The target was an antitoxin SocA-like Panacea domain-containing protein from Bacillaceae: MNMVYSAMDVANYIIQQSLANEKPISNLKLQKILYYLQARYLVDYGKPLFNDDIQKWKYGPVVKSVYHEYKNYGSSAIRNVSSILNVETDDAGKIKDIRFEPFDDSCLLPSDKDIIFETVKNLNKFGAFELVGFTHEHSIWKDHEREILLNISEPYTTKEIEDFFKNNKQEQIWLH

The starting binder was an antibody Fv with heavy (HC) and light (LC) chains: VH: QVQLVQSGAEVKKPGSSVKVSCKASGGTFGTELFSWVRQAPGQGLEWMGGILPSIGKANYAQKFQGRVTITADESSAYMELSSLRSEDTAVYYCATEQKIDFLYLLKYWGQGTLVTVSS VL: DIQMTQSPSTLSASVGDRVTITCRASQNLIDAIAWYQQKPGKAPNLLIYKASTLHTGVPSRFSGSGSGTEFTLTISSLQPDDLATYYCQQLFQDDTFGQGTKVEVK

Modelled complex:
């Protein structure tokens, strides 16, 4: 059974695995991998992998919260998985405790970890800018180019991602 | 070649509003994007916002959100700044962007409009 | 909004000197940065875009480098015509400018 995760948990797992494999990735490449993972899950299972919006930005699809978390690396490969903020509240919703904890990948099901690993492996043959170029040719980005360039576009919908990749199977680059 | 001609200098009292116009001519018809940039005396350039006239949508810098309104018609852009303060004294430039690759660049600039805010 | 921090604020150099101006962004711009030259009383002129691409007609002594959050404009041999104020501008979102670097003759 597939869970719907936060994009941050999925991203941190990808970073953790990239560091363990001694193939660290940049923030830009991470964003493209998240986009293609979401597309894979929508195509294969009809359900998103994560619940966060994917924004249409000048450099292609971006999950805003993940991008901003890792912005301090600039164009450099990400070297550490960020700690997770935990807020504990009482029954009335008042803040009881605030702490930062290390990322724990037990939030992800083993079956989802396997799909993420396979997808990252297959996408790693493409550079970050190569992936950007592919997304710029997708109609769901390209038809909104002017709004994207002014930074006033709406996020991708899960329906438009699912429909695009189902109707353009050549763009399912996670398969090879 | 695009030319941008702006309205003339203005003197305003604090608390009032100013509306600066920018008329595009020459080059290709239907300039895709207008931006407004101001420069206080002896200070740097400050982007205020921009508009895509073909769809009538604007985006504003956070500093000016709620005080600036940018509009356009078929050949002109307009910037209105409300609740004026002495700190708003500046030269206001319109600029139109040219798309190069997937970026817009501020290539063509108007002559600037001095707005002076004093009691 | 993305913050752009430019250094130094003023730079004094002699004709023929190598001049370097730095711009730092509050978030990753990739290569979405432009550099402008502004002479007194005039509108800015575009010099460099996409961090390192020279705009048409700009002398080859101008160059740009950097990516992500830190970028540089270099004038390899300063000429009298290069005495101006220089601005970086992020093009990633909202087109924010750096505060400028005034280049003066020593």

The site spanned two patches. The HC lay mainly against target helix residues E145 to L150, while the LC gathered around target K58, Y59, Y67 and the loop carrying G74 and S75. Binder residues are marked HC or LC and numbered sequentially along each chain; unmarked residues belong to the target. All structures and binding outcomes were computed, not measured.

## Mutant 1: LC 30, 31 and 91

LC I30E/D31S/L91F replaced two residues that contacted Y59 and a leucine whose backbone hydrogen-bonded to K58. Following these edits, the binder was predicted to bind more weakly, and the starting design remained the current lead. No reliable pose emerged, so disruption around Y59 was only a possible cause.

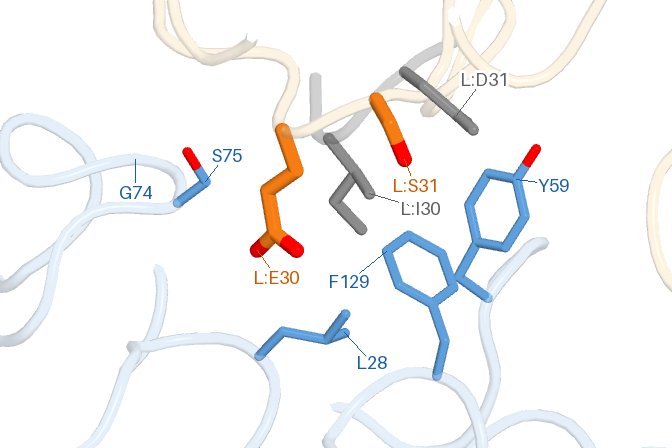
LC I30E/D31S near Y59 and F129, with old side chains gray, new ones orange and target residues blue. These views use one predicted model apiece and draw its polar contacts as dashes; the text follows the consensus of the predictions, so the two can differ.

## Mutant 2: LC 28, 30, 31 and 93

LC N28Y/I30S/D31L/Q93L changed an asparagine touching Y67 and G74, the same two Y59 partners, and a glutamine against N151. The variant showed reduced predicted binding and was dropped. Its placement was uncertain. Both mutants so far had removed the aspartate that hydrogen-bonded to Y59, although neither isolated its effect.

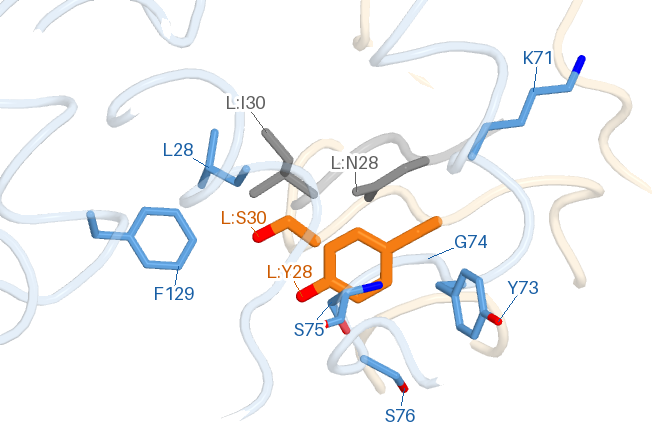
LC N28Y/I30S, laid onto the earlier pose, near G74, S75 and F129.

## Mutant 3: HC 31, 33 and 104, LC 93

HC T31N/L33I/Y104F came with LC Q93D. The threonine had lacked a stable partner; the others had rested on L150, L149 and N151, respectively. The combination appeared beneficial to modelled binding and became the current lead.

HC I33 reached both target leucines, and HC F104 kept L149. The backbones of HC N31 and LC D93 hydrogen-bonded to R146 and K58, respectively. Broader nonpolar contact and these new bonds may have shared the credit.

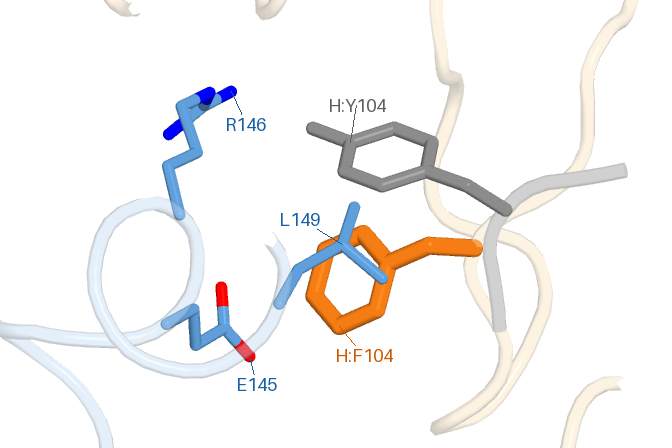
HC Y104F beside E145, R146 and L149.

## Mutant 4: HC 97

HC E97L replaced a glutamate that had no lasting target contact. Following this edit, the binder was expected to bind about as strongly as before, so the current lead stood. The leucine only grazed L149, while neighbouring packing on E145 and H136 lapsed. It probably buried too little surface to help.

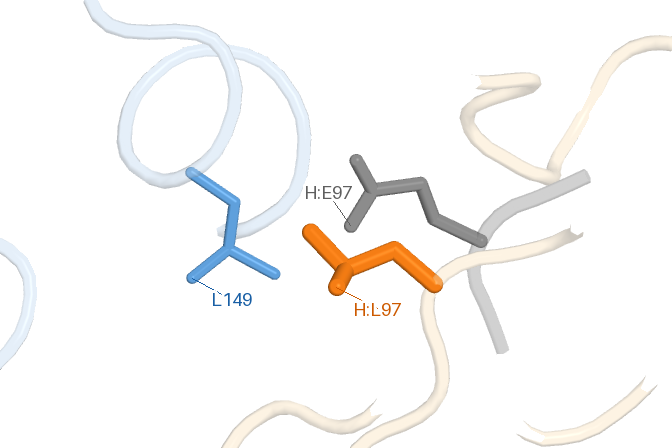
HC E97L near L149.

## Mutant 5: HC 52, LC 92 and 95

HC L52F and LC F92V/D95V altered a leucine against R146 and E147, a ring against Y59, and an aspartate salt-bridged to K58. The variant showed greatly reduced computed binding and was discarded. It gave no dependable pose. Valine could supply neither an aromatic face nor a negative charge, and the larger HC residue may have crowded the helix.

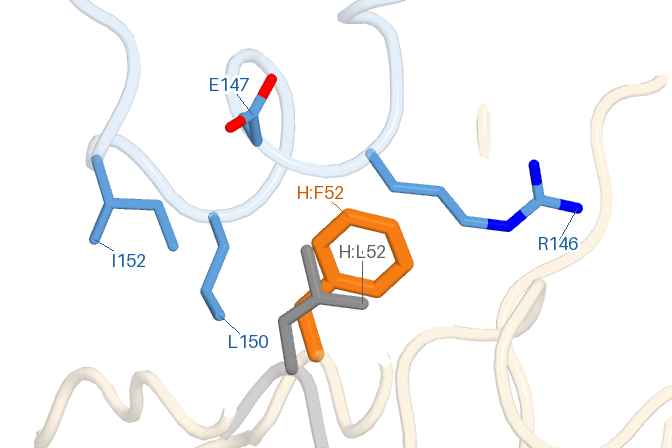
HC L52F near R146, E147 and L150.

## Mutant 6: HC 102, LC 29 and 30

HC F102Y came with LC L29I/I30S. The phenylalanine had contacted Y59 and H136, LC L29 had brushed Y59, and LC I30 had lain against Y59 and F129. These edits appeared beneficial to predicted binding and were carried forward.

The pose shifted. HC Y102 and LC S30 met F129, LC I29 grazed S75, and HC L103 took up Y59. HC K99 gained H136 but lost its E145 salt bridge, while HC F104 reached K58. The gain plausibly reflected this overall repacking.

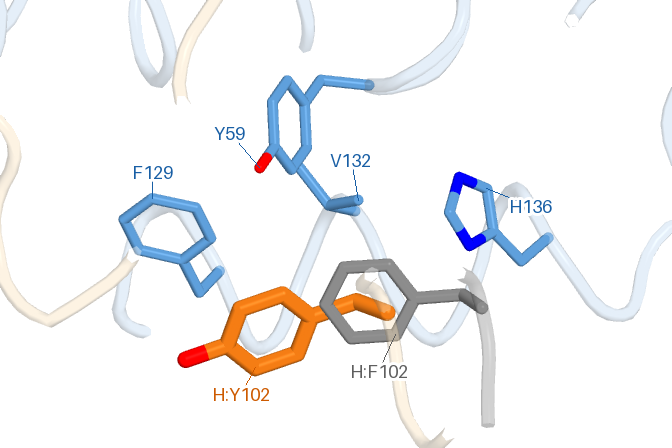
HC F102Y among Y59, F129, V132 and H136.

## Mutant 7: HC 33

HC I33V trimmed one carbon from a side chain touching R146, L149 and L150. Following this edit, the binder was predicted to bind far more strongly and became the current lead.

Valine kept R146 and L149 but released L150, and LC D93 gained a salt bridge to K71. The smaller residue may have let the whole Fv settle better, since the local contacts alone did not explain so large a gain.

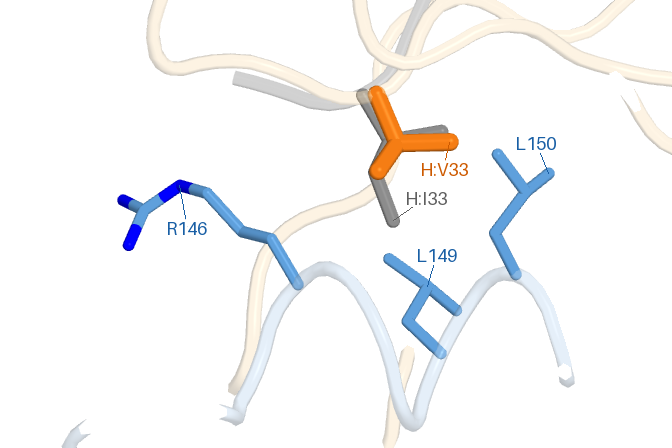
HC I33V against R146, L149 and L150.

## Mutant 8: HC 103

HC L103G removed a side chain resting on Y59. The variant showed sharply reduced binding in the model and was rejected. Glycine made no lasting contact, and the LC L91 backbone lost its hydrogen bond to Y59. Uncovering the ring and loosening the binder's loop probably both mattered.

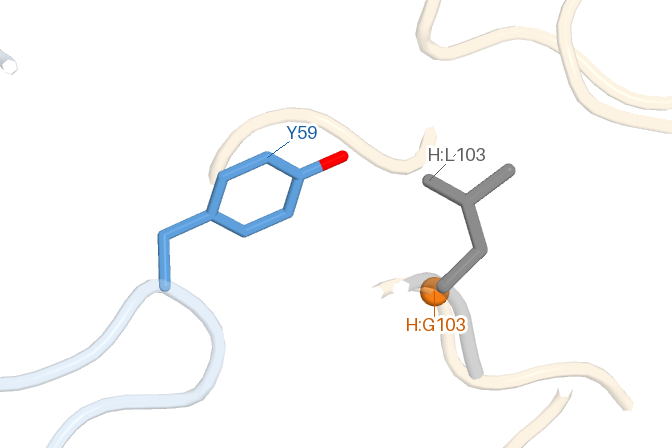
HC L103G beside Y59.

## Mutant 9: HC 30

HC G30K added a charged side chain where glycine had no regular target partner. It appeared inconsequential for predicted binding and was not kept. Although LC Q27 picked up G74, the lysine found no partner, presumably remaining in solvent.

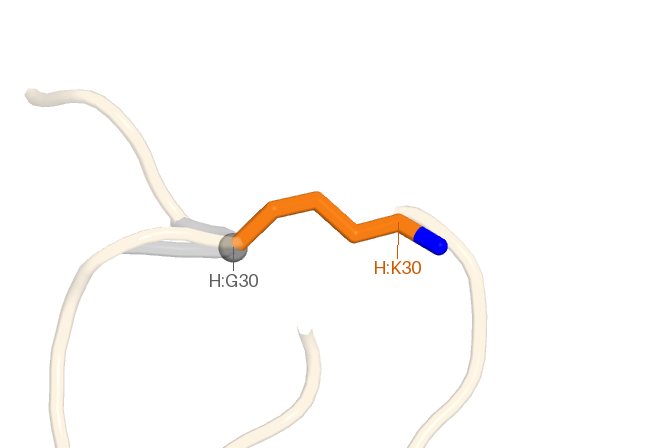
HC G30K, with no target residue close enough to draw.

## Mutant 10: HC 32, 52 and 104

HC E32I/L52Y/F104L changed a glutamate skimming R146, the leucine on R146 and E147, and a ring among K58, W141, E145 and L149. Following these edits, computed binding was much weaker, and the current lead stayed. The complex could not be modelled confidently. As in mutant 5, an aromatic at HC 52 may have been too bulky, but losing the HC 104 ring was equally plausible.

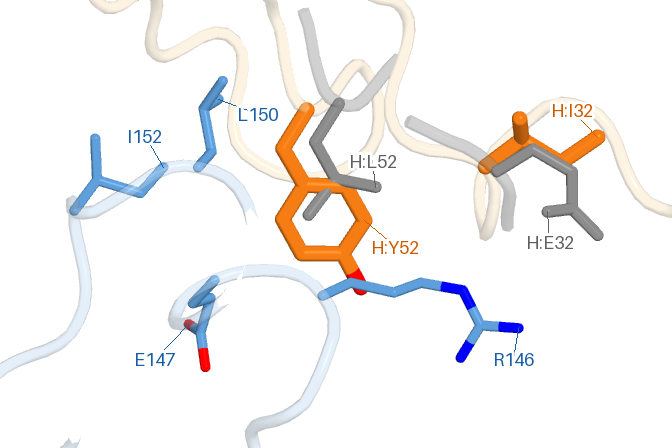
HC E32I/L52Y near R146, E147 and L150.

## Mutant 11: HC 31 and 99, LC 28 and 30

HC N31Q/K99T accompanied LC N28H/S30D. HC N31 had bonded to R146, and HC K99 had touched H136, W141 and E145. LC N28 had hydrogen-bonded to S75 and S76, and LC S30 had met F129. The variant showed much poorer predicted binding and was set aside.

HC Q31 and LC D30 kept their partners, but HC T99 retained only E145, and LC H28 merely brushed S75. Losing lysine's reach and asparagine's hydrogen bonds was a likely cause.

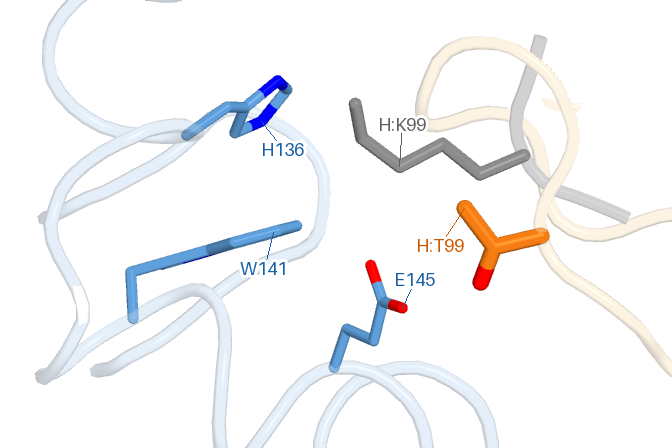
HC K99T beside H136, W141 and E145.

## Mutant 12: HC 104

HC F104M put a flexible chain in place of the ring contacting K58, W141, E145 and L149. It appeared highly detrimental to modelled binding, so phenylalanine stayed. Methionine kept those partners except E145, and HC E97 lost L149. Hydrophobicity alone seemed insufficient in a niche suited to a broad, rigid ring.

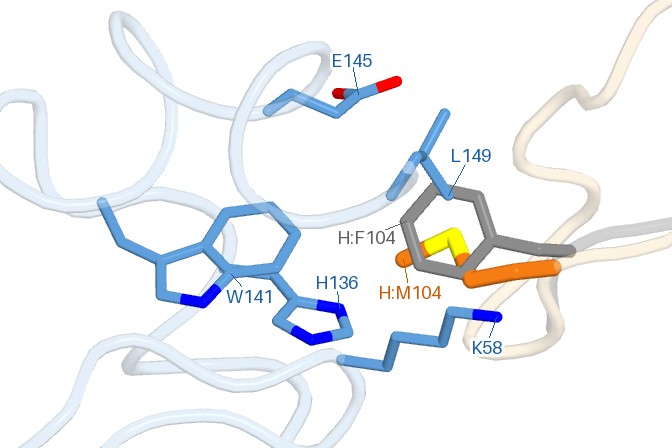
HC F104M among K58, W141, E145 and L149.

## Mutant 13: HC 102, LC 92 and 93

HC Y102V and LC F92L/D93T replaced the ring on F129, the ring on Y59, G74 and S75, and the aspartate bonded to Y67 and K71. Following these edits, the binder was expected to bind far more weakly and was not retained.

HC V102 met V132 and H136 instead, LC L92 kept only G74, and LC T93 scarcely reached Y67. Lost aromatic packing and the missing salt bridge could each have contributed.

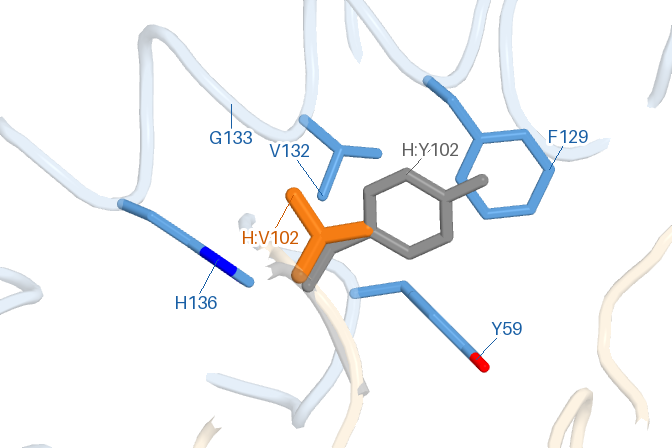
HC Y102V near F129, V132 and H136.

## Mutant 14: HC 50, 59 and 103, LC 92

HC G50N/N59D/L103W came with LC F92N. HC G50 had skimmed L150, HC N59 had hydrogen-bonded to the L150 backbone and touched I152, and the other two had contacted Y59. The variant showed greatly reduced predicted binding, leaving the current lead unchanged.

HC N50 and D59 made only glancing contacts, while HC W103 kept Y59. LC N92 traded packing for a hydrogen bond to S75, and the K71 salt bridge disappeared. One likely cost was that aspartate, unlike asparagine, could not donate a hydrogen bond to a backbone carbonyl.

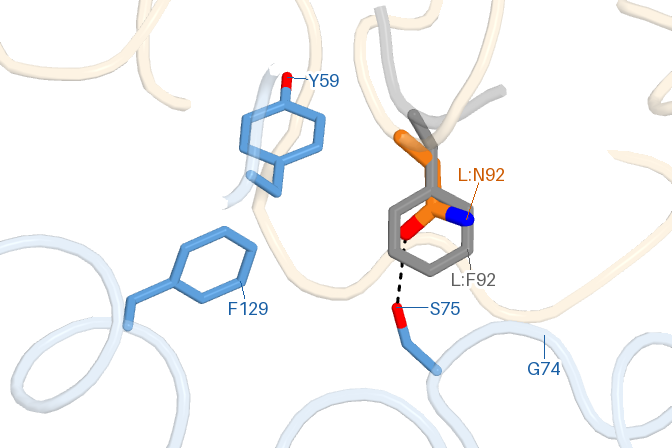
LC F92N near Y59, G74 and S75.

## Mutant 15: HC 50, 101 and 103, LC 28

HC G50R/D101V/L103W and LC N28K changed the glycine near L150, an unengaged aspartate, the leucine on Y59, and the asparagine bonded to S75 and S76. The set appeared strongly detrimental to computed binding and was dropped.

HC R50 bonded to the L149 backbone but approached K58. HC V101 grazed H136, HC W103 hydrogen-bonded to Y59, and LC K28 lost the loop hydrogen bonds. That loss and repulsion from K58 may have outweighed the new contacts.

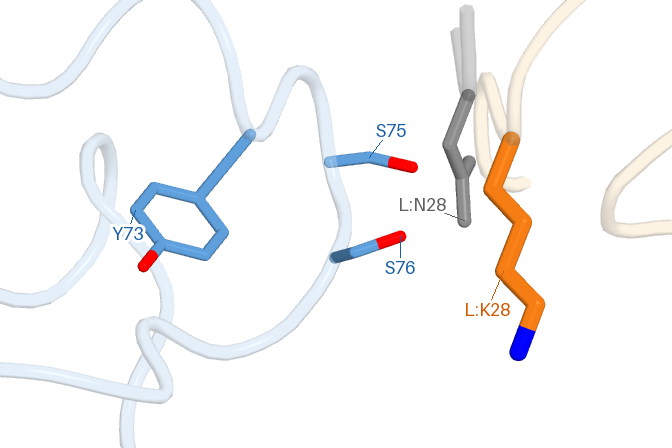
LC N28K beside Y73, S75 and S76.

## What the target wanted

The best design was mutant 7, carrying HC T31N/L33V/F102Y/Y104F and LC L29I/I30S/Q93D. It had a confidently modelled interface and was predicted to bind far better than the start.

Its sequence was: VH: QVQLVQSGAEVKKPGSSVKVSCKASGGTFGNEVFSWVRQAPGQGLEWMGGILPSIGKANYAQKFQGRVTITADESSAYMELSSLRSEDTAVYYCATEQKIDYLFLLKYWGQGTLVTVSS VL: DIQMTQSPSTLSASVGDRVTITCRASQNISDAIAWYQQKPGKAPNLLIYKASTLHTGVPSRFSGSGSGTEFTLTISSLQPDDLATYYCQQLFDDDTFGQGTKVEVK

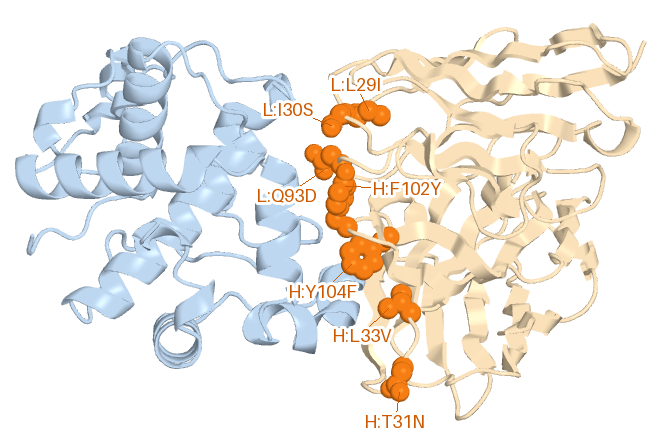
The final complex, with the target pale blue, the binder pale orange and side chains changed from the start as orange spheres.

Single edits gave the firmest lessons. The predictions favored compact valine at HC 33 against R146 and L149, leucine at HC 103 over Y59, and phenylalanine at HC 104 beside W141 and L149.

Grouped edits suggested further preferences: aromatics at HC 102 and LC 92 for F129 and Y59, asparagines at HC 59 and LC 28 for hydrogen bonding, lysine at HC 99 reaching H136, and aspartates at LC 93 and 95 facing K71 and K58.

The predictions disfavored stripping the HC 103 side chain or replacing the HC 104 ring and, less certainly, aromatics at HC 52, tryptophan at HC 103, larger residues at HC 50, and positive charge near K58.